Designing a minibinder against a DUF192 domain-containing protein

How does a small helical protein grip a surface where aromatic rings and other greasy side chains lie among charged groups? It must cover the nonpolar patches while compensating any polar group it takes away from water. That is the problem posed by this target, a DUF192 domain-containing protein from a Gemmatimonadota bacterium.

Target sequence: MKIVHWPFTIILAIGSVLGTARDSRFVAQSSLTQVGTALVILDNDTITAEVAATSEERSKGLMDREEVPDGTGMLFTFEREAMRTFWMQDTLVDLDIAFLDASMTIIDIQEMESGSSQIYESSGPAKFALEVPKGWFAEHHIMIGSRAKIVFL

Starting binder: QLNLKFYPHDMDEAEEFREKLKGLGKEELKKQFEEGRKQLEEMVKNAKDPAEKKVLEKMLAFYISIEKHEMKKADAQ

Folding the sequences together gives this model.
């Protein structure tokens, strides 16, 4: 493998798509900004999660949020299993993240520090990621190997 | 009008880029990152629109974080 894809070109293409992908027939309504919701059930505990399913939603995540209330979080959904990478720049709250495989089994849990420039890479291929407030997984005894049930609303 | 946005929280295309870096030797990897960073730095320097410059600065910061991460992995081998 000799030629590597230039990341700058990819990033610009993403920005261009995000800026031009809108259908001109849209009517500006507050209801059009509503995000999807899912219940993520782990053992006897439930996270009420906003769903980030599109590239734009996932890329934004919980950036610029001043708080993430206990019992809430964000569920990232992907079309396929792959190694996943997260970055906490411009994220204002500490979060913990669980990576889940296609069977909804937790394969990795990491602590992520607000505003960190660190890259957080999943330990294996993941199809889902669940972000929760710092300490939530430990407090509820959620560990690698825990299996989730996800209910999309 | 034109909303230039860079949300680096999760970037599928950045992961695709990193996947293509696998198999490169340490020196070729360093060269690729140095060339990319240099080009992005030049774009930041030449940006005249403050909003565009701010976006490019975020892209540069993200690029540097990826470079640091990948070079650290390469050094561990």
């Amino acid at each position: 493998m000799k030629i590597v894809h230039w990341p700058f070109t990819i990033i610009l293409a993403i920005g261009s798509v995000l800026g031009t992908a809108r259908d001109s027939r849209f009517v500006a309504q507050s209801s059009l900004t509503q995000v999807g919701t899912a219940l993520v059930i782990l053992d006897n505990d439930t996270i009420t999660a906003e769903v980030a399913a599109t590239s734009e939603e996932r890329s934004k995540g919980l950036m610029d949020r001043e708080e993430v209330p206990d019992g809430t979080g964000m569920l990232f959904t992907f079309e396929r299993e792959a190694m996943r990478t997260f970055w906490m720049q411009d994220t204002l709250v500490d979060l913990d993240i669980a990576f889940l495989d296609a069977s909804m089994t937790i394969i990795d849990i990491q602590e992520m520090e607000s505003g960190s420039s660190q890259i957080y890479e999943s330990s294996g291929p993941a199809k889902f990621a669940l972000e929760v407030p710092k300490g939530w997984f430990a407090e509820h005894h959620i560990m690698i190997g825990s299996r989730a049930k996800i209910v999309f609303l | 009008q034109l909303n230039l946005k860079f949300y680096p929280h999760d970037m599928d295309e950045a992961e695709e880029f990193r996947e293509k870096l696998k198999g490169l030797g340490k020196e070729e990897l360093k060269k690729q990152f140095e060339e990319g960073r240099k080009q992005l730095e030049e774009m930041v320097k030449n940006a005249k629109d403050p909003a565009e410059k701010k976006v490019l600065e975020k892209m540069l910061a993200f690029y540097i974080s990826i470079e640091k991460h990948e070079m650290k992995k390469a050094d561990a081998q």

All structures and binding effects described here are computed, and none has been measured at the bench. Each trial mutates the incumbent, the best binder so far, which is replaced only when a variant ranks higher.

1. What does Glu15Arg+Ser65Trp do? Binder Glu15 grazes target Met83, while Ser65 lies against target Trp87 and Ile119 and hydrogen-bonds to the Ser117 backbone. Result: The variant ranks far lower, with no reliable placement on the target. Reversed charge or added bulk could be responsible, but this trial cannot separate them.

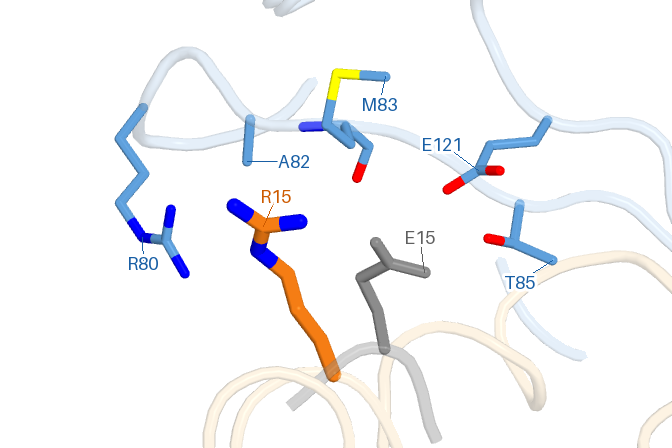
Glu15Arg near target Met83, Thr85 and Glu121, with the old side chain gray, the new one orange and target residues blue. Throughout, dashed lines are the polar contacts of just the one model drawn; some don't hold up in repeat predictions, and the text doesn't count them.

2. In the first helix, Arg18 hydrogen-bonds to target Thr85 and forms a salt bridge with Glu121. How does Arg18Met fare? Result: Predicted binding is stronger, and this becomes the incumbent. Met18 rests against Thr85 and the binder shifts: its Phe6 meets target Phe26, its Glu13 pairs with target Arg25, and its Asp10 bonds backbone to backbone with target Ser59. The gain may owe as much to this resettling as to methionine's own contact.

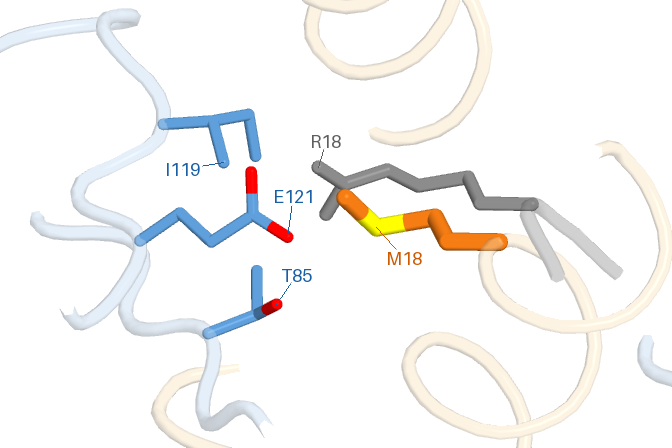
Arg18Met beside target Thr85, Ile119 and Glu121.

3. What if Phe62Tyr adds a hydroxyl to the third-helix ring that touches target Trp87 and Ile119? Result: The predicted effect is strongly negative. No dependable complex emerges, perhaps because burying a hydroxyl in this nonpolar patch is costly.

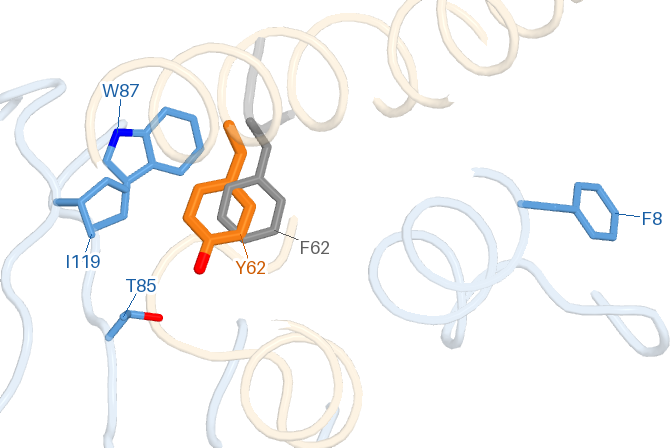
Phe62Tyr with target Phe8, Trp87 and Ile119.

4. Ser65 now hydrogen-bonds to both target Trp87 and the Ser117 backbone. What happens when Ser65Ala removes its hydroxyl? Result: Predicted binding is essentially unchanged, so the incumbent stays. Alanine loses both bonds but keeps the packing against target Trp87 and Ile119, suggesting that the bonds add little net benefit.

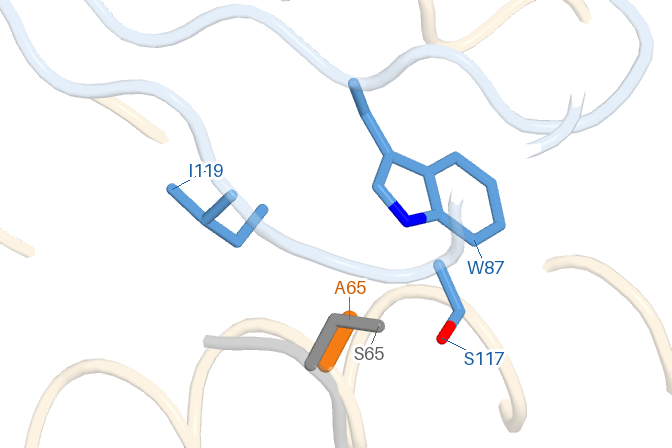
Ser65Ala with target Trp87, Ser117 and Ile119.

5. Glu52, in the third helix, only brushes target Ser16. What follows from Glu52Arg? Result: The design ranks far lower. Its binding mode is uncertain, and the faint original contact does not explain the loss.

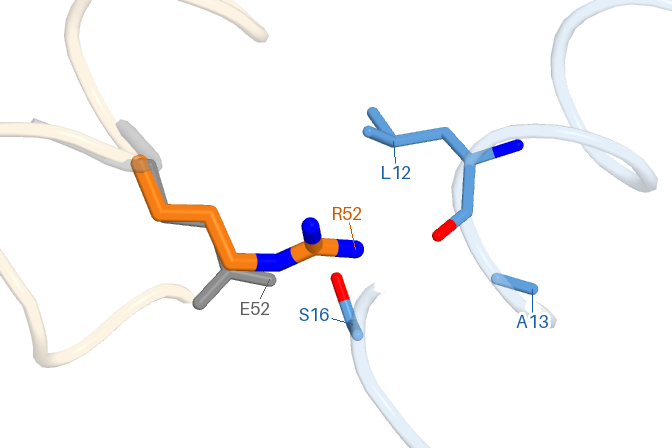
Glu52Arg near target Leu12, Ala13 and Ser16.

6. Glu13 touches target Pro7 and Ile11 and pairs with Arg25, close to the like-charged Asp23. How does shortening it through Glu13Asp play out? Result: It is predicted to impair binding severely. No convincing pose remains; the shorter acid may be unable to keep both the packing and the salt bridge.

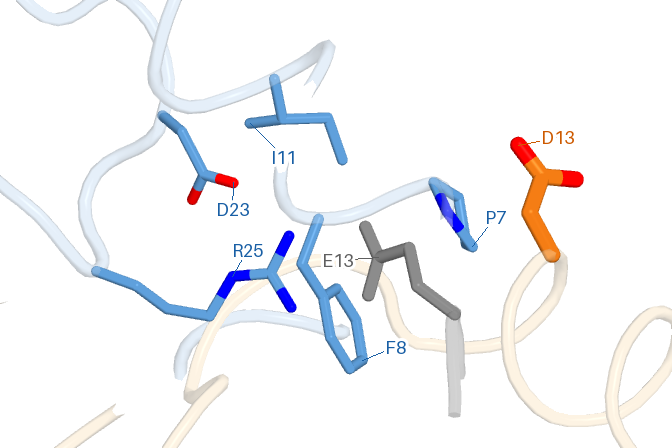
Glu13Asp among target Pro7, Ile11, Asp23 and Arg25.

7. What about Lys5Ile, at a loop position that skims target Arg25 and Phe26? Result: Predicted binding is much weaker, with no trustworthy placement. Such light contacts offer no explanation, though a beta-branched residue might alter the loop's shape.

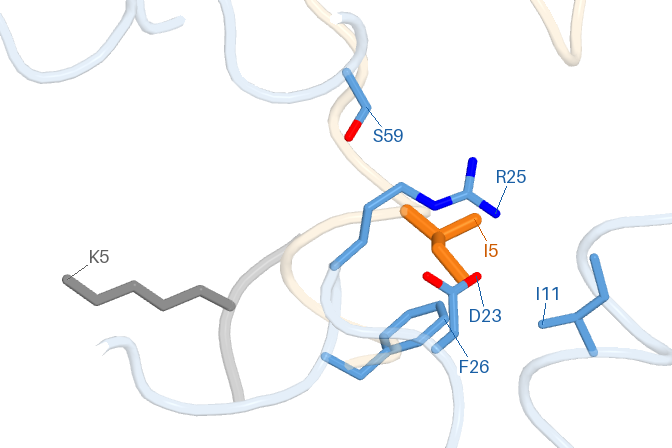
Lys5Ile near target Asp23, Arg25 and Phe26.

8. In the incumbent, Glu15 lies along target Arg84 and Thr85, forming a salt bridge with the first and a hydrogen bond to the backbone of the second. What does Glu15Leu do? Result: It is predicted to destabilize the complex greatly. The pose is unresolved, plausibly because leucine can make neither polar interaction.

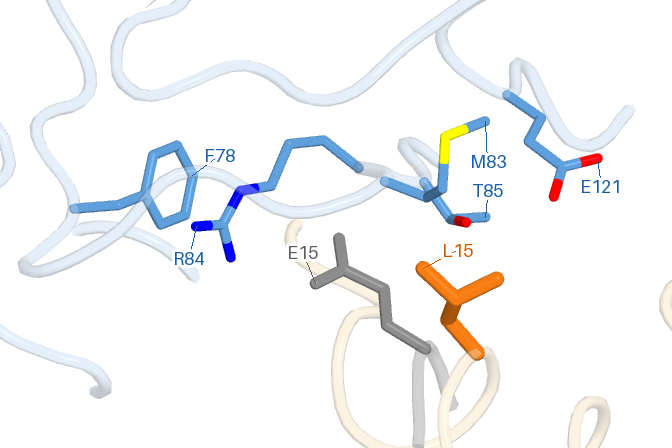
Glu15Leu beside target Met83, Arg84 and Thr85.

9. How does the loop respond to Asn3Asp+Tyr7Asn? Asn3 grazes target Phe26, Val27 and Ala28; binder Tyr7 leans on target Lys60 and Met63 and bonds through its backbone to Ser59. Result: The pair ranks far lower and cannot be placed reliably. Losing the aromatic ring is a plausible cause, but neither mutation is tested alone.

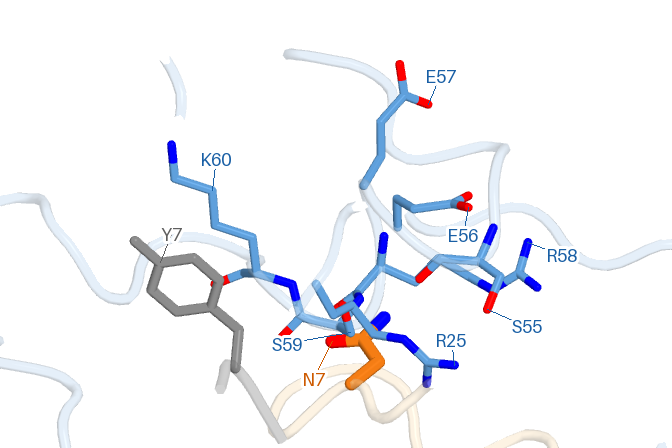
Tyr7Asn near target Arg58, Ser59 and Lys60.

10. Met43, in the second helix, makes glancing contact with target Thr9 and Leu12. What comes of Met43Gln? Result: The predicted effect is large and negative. Gln43 finds no lasting target partner, and the binder sits differently. Possibly the polar amide disturbs packing among the binder's own helices.

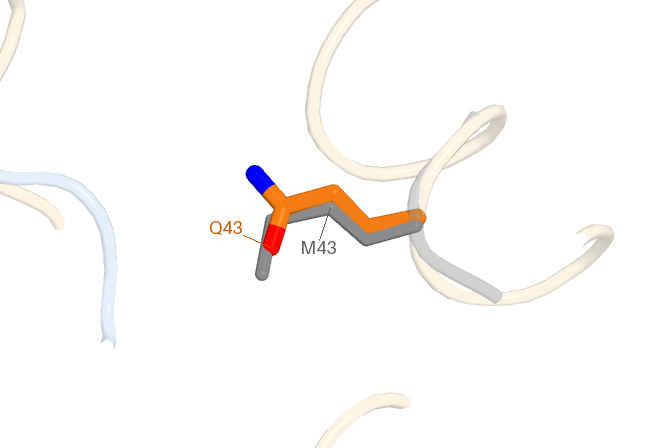
Met43Gln, with no target residue near enough to draw.

11. His69 rests on target Ile119 and hydrogen-bonds to Glu121. Where does His69Gln rank? Result: Far lower, without a well-defined complex. Glutamine can also donate a hydrogen bond, so the ring's shape and rigidity may be what matter.

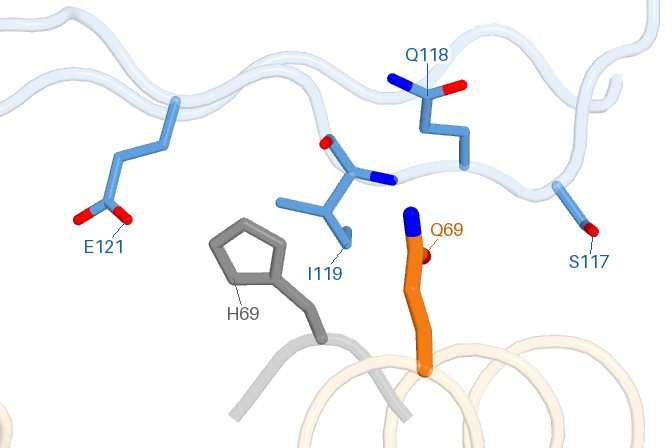
His69Gln with target Ile119 and Glu121.

12. What does Asp12Glu+Ser65Ala bring? Asp12 hydrogen-bonds to target Ser55 and pairs with Arg58, while binder Ser65 contacts target Trp87, Ser117 and Ile119. Result: The pair is predicted to improve binding, and both mutations enter the incumbent. Glu12 forms salt bridges with target Arg58 and Arg84 and touches Phe78. Binder Ala65 keeps its packing, although Pro8 loses target Met63. Since Ser65Ala alone is neutral, glutamate's longer reach probably supplies the gain.

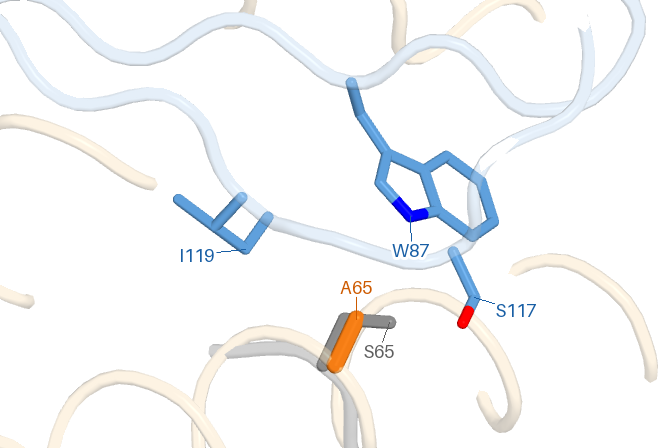
Ser65Ala beside target Trp87, Ser117 and Ile119.

13. Phe62 now touches target Trp6 as well as Trp87 and Ile119. How does Phe62Tyr behave in this setting? Result: Predicted binding is again much weaker. Tyrosine keeps both tryptophans but loses Ile119. Binder Pro8 and Met11 gain contacts, yet Asp10 loses target Phe86 and its backbone bond to Ser59, and binder Glu12 leaves target Phe78. The hydroxyl seems to unsettle the fit well beyond its own patch.

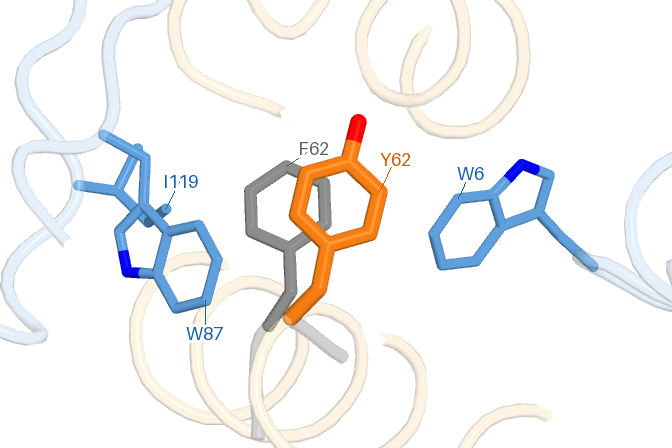
Phe62Tyr with target Trp6, Trp87 and Ile119.

14. Glu19, in the first helix, has no persistent target contact. Does Glu19Asp matter? Result: The predicted effect is about neutral, and the incumbent stands. Asp19 is likewise unengaged, which probably explains the tolerance, although binder Asp10 loses its packing against target Arg58.

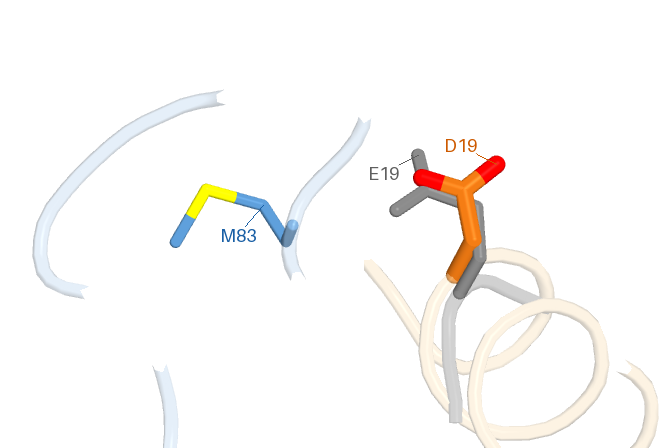
Glu19Asp near target Met83.

15. Tyr7 lies across target Ser59, Lys60 and Met63, with its backbone bonded to Ser59. What does Tyr7Gln change? Result: The variant ranks far lower. Glutamine retains Lys60 and Met63 but loses Ser59, and the binder shifts. Its His9 and Met11 gain hydrogen bonds, but Asp10 loses its backbone pairing with target Ser59, and Glu12 parts from target Phe78 and Arg84. The ring probably holds the loop in register, which would also fit trial 9.

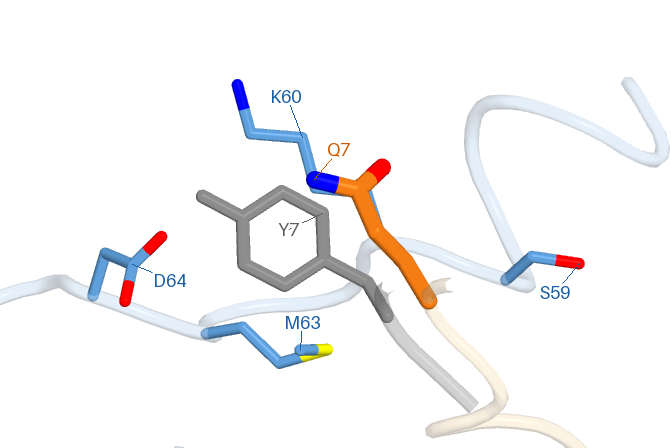
Tyr7Gln with target Ser59, Lys60 and Met63.

16. Loop residue Asp10 nestles among target Arg58, Phe78 and Phe86, with a salt bridge to Arg58 and a backbone bond to Ser59. What is the effect of Asp10Gln? Result: It is predicted to stabilize the complex and joins the incumbent. Glutamine trades the salt bridge for a hydrogen bond and keeps the other contacts. A neutral amide may be cheaper to bury beside aromatic rings, especially with binder Glu12 already balancing the arginine's charge.

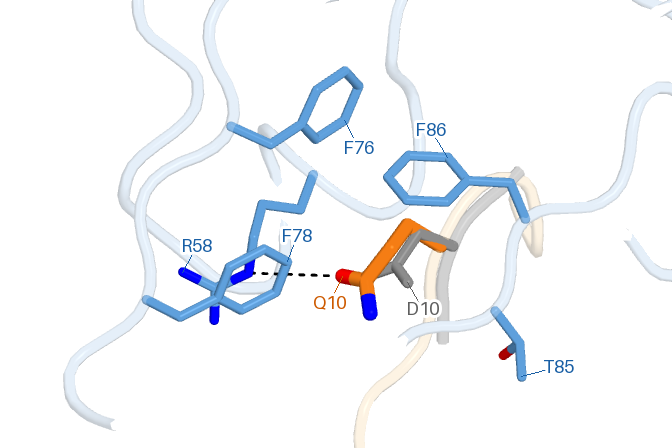
Asp10Gln among target Arg58, Phe78 and Phe86.

The best design overall carries Asp10Gln+Asp12Glu+Arg18Met+Ser65Ala. It ranks far higher than the starting binder, and its interface is modelled with confidence.

Final binder: QLNLKFYPHQMEEAEEFMEKLKGLGKEELKKQFEEGRKQLEEMVKNAKDPAEKKVLEKMLAFYIAIEKHEMKKADAQ

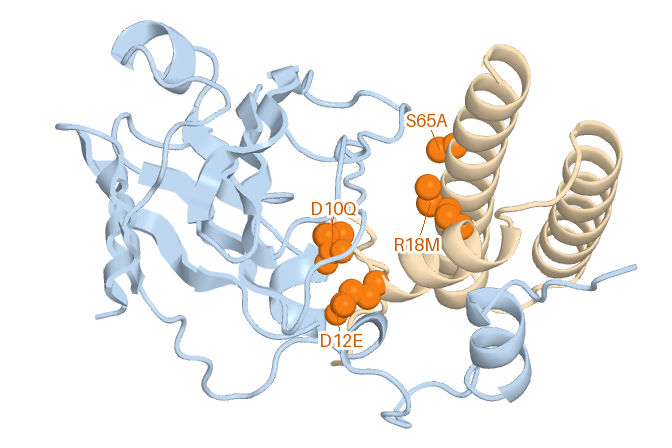
The final complex, with the target pale blue, the binder pale orange and side chains that differ from the start as orange spheres.

So what does this target want? In the binder's loop, the predictions favor tyrosine at position 7 and a neutral amide at 10. Between them, His9, never mutated, makes backbone bonds with target Ser59 and Trp87 and also hydrogen-bonds to Glu131. In the first helix, they favor glutamates at 12 and 15, facing the target's Arg58 and Arg84 patch, along with glutamate at 13 and methionine at 18. In the third helix, they favor phenylalanine at 62 and a small residue at 65 against target Trp87 and Ile119, with histidine at 69 reaching target Glu121.

The predictions argue against a hydroxyl on the ring at binder position 62, a shorter acid at 13, leucine at 15, or an amide at 7 or 69. They also favor keeping binder Lys5, Met43 and Glu52: a residue that scarcely meets the target is not necessarily free to change.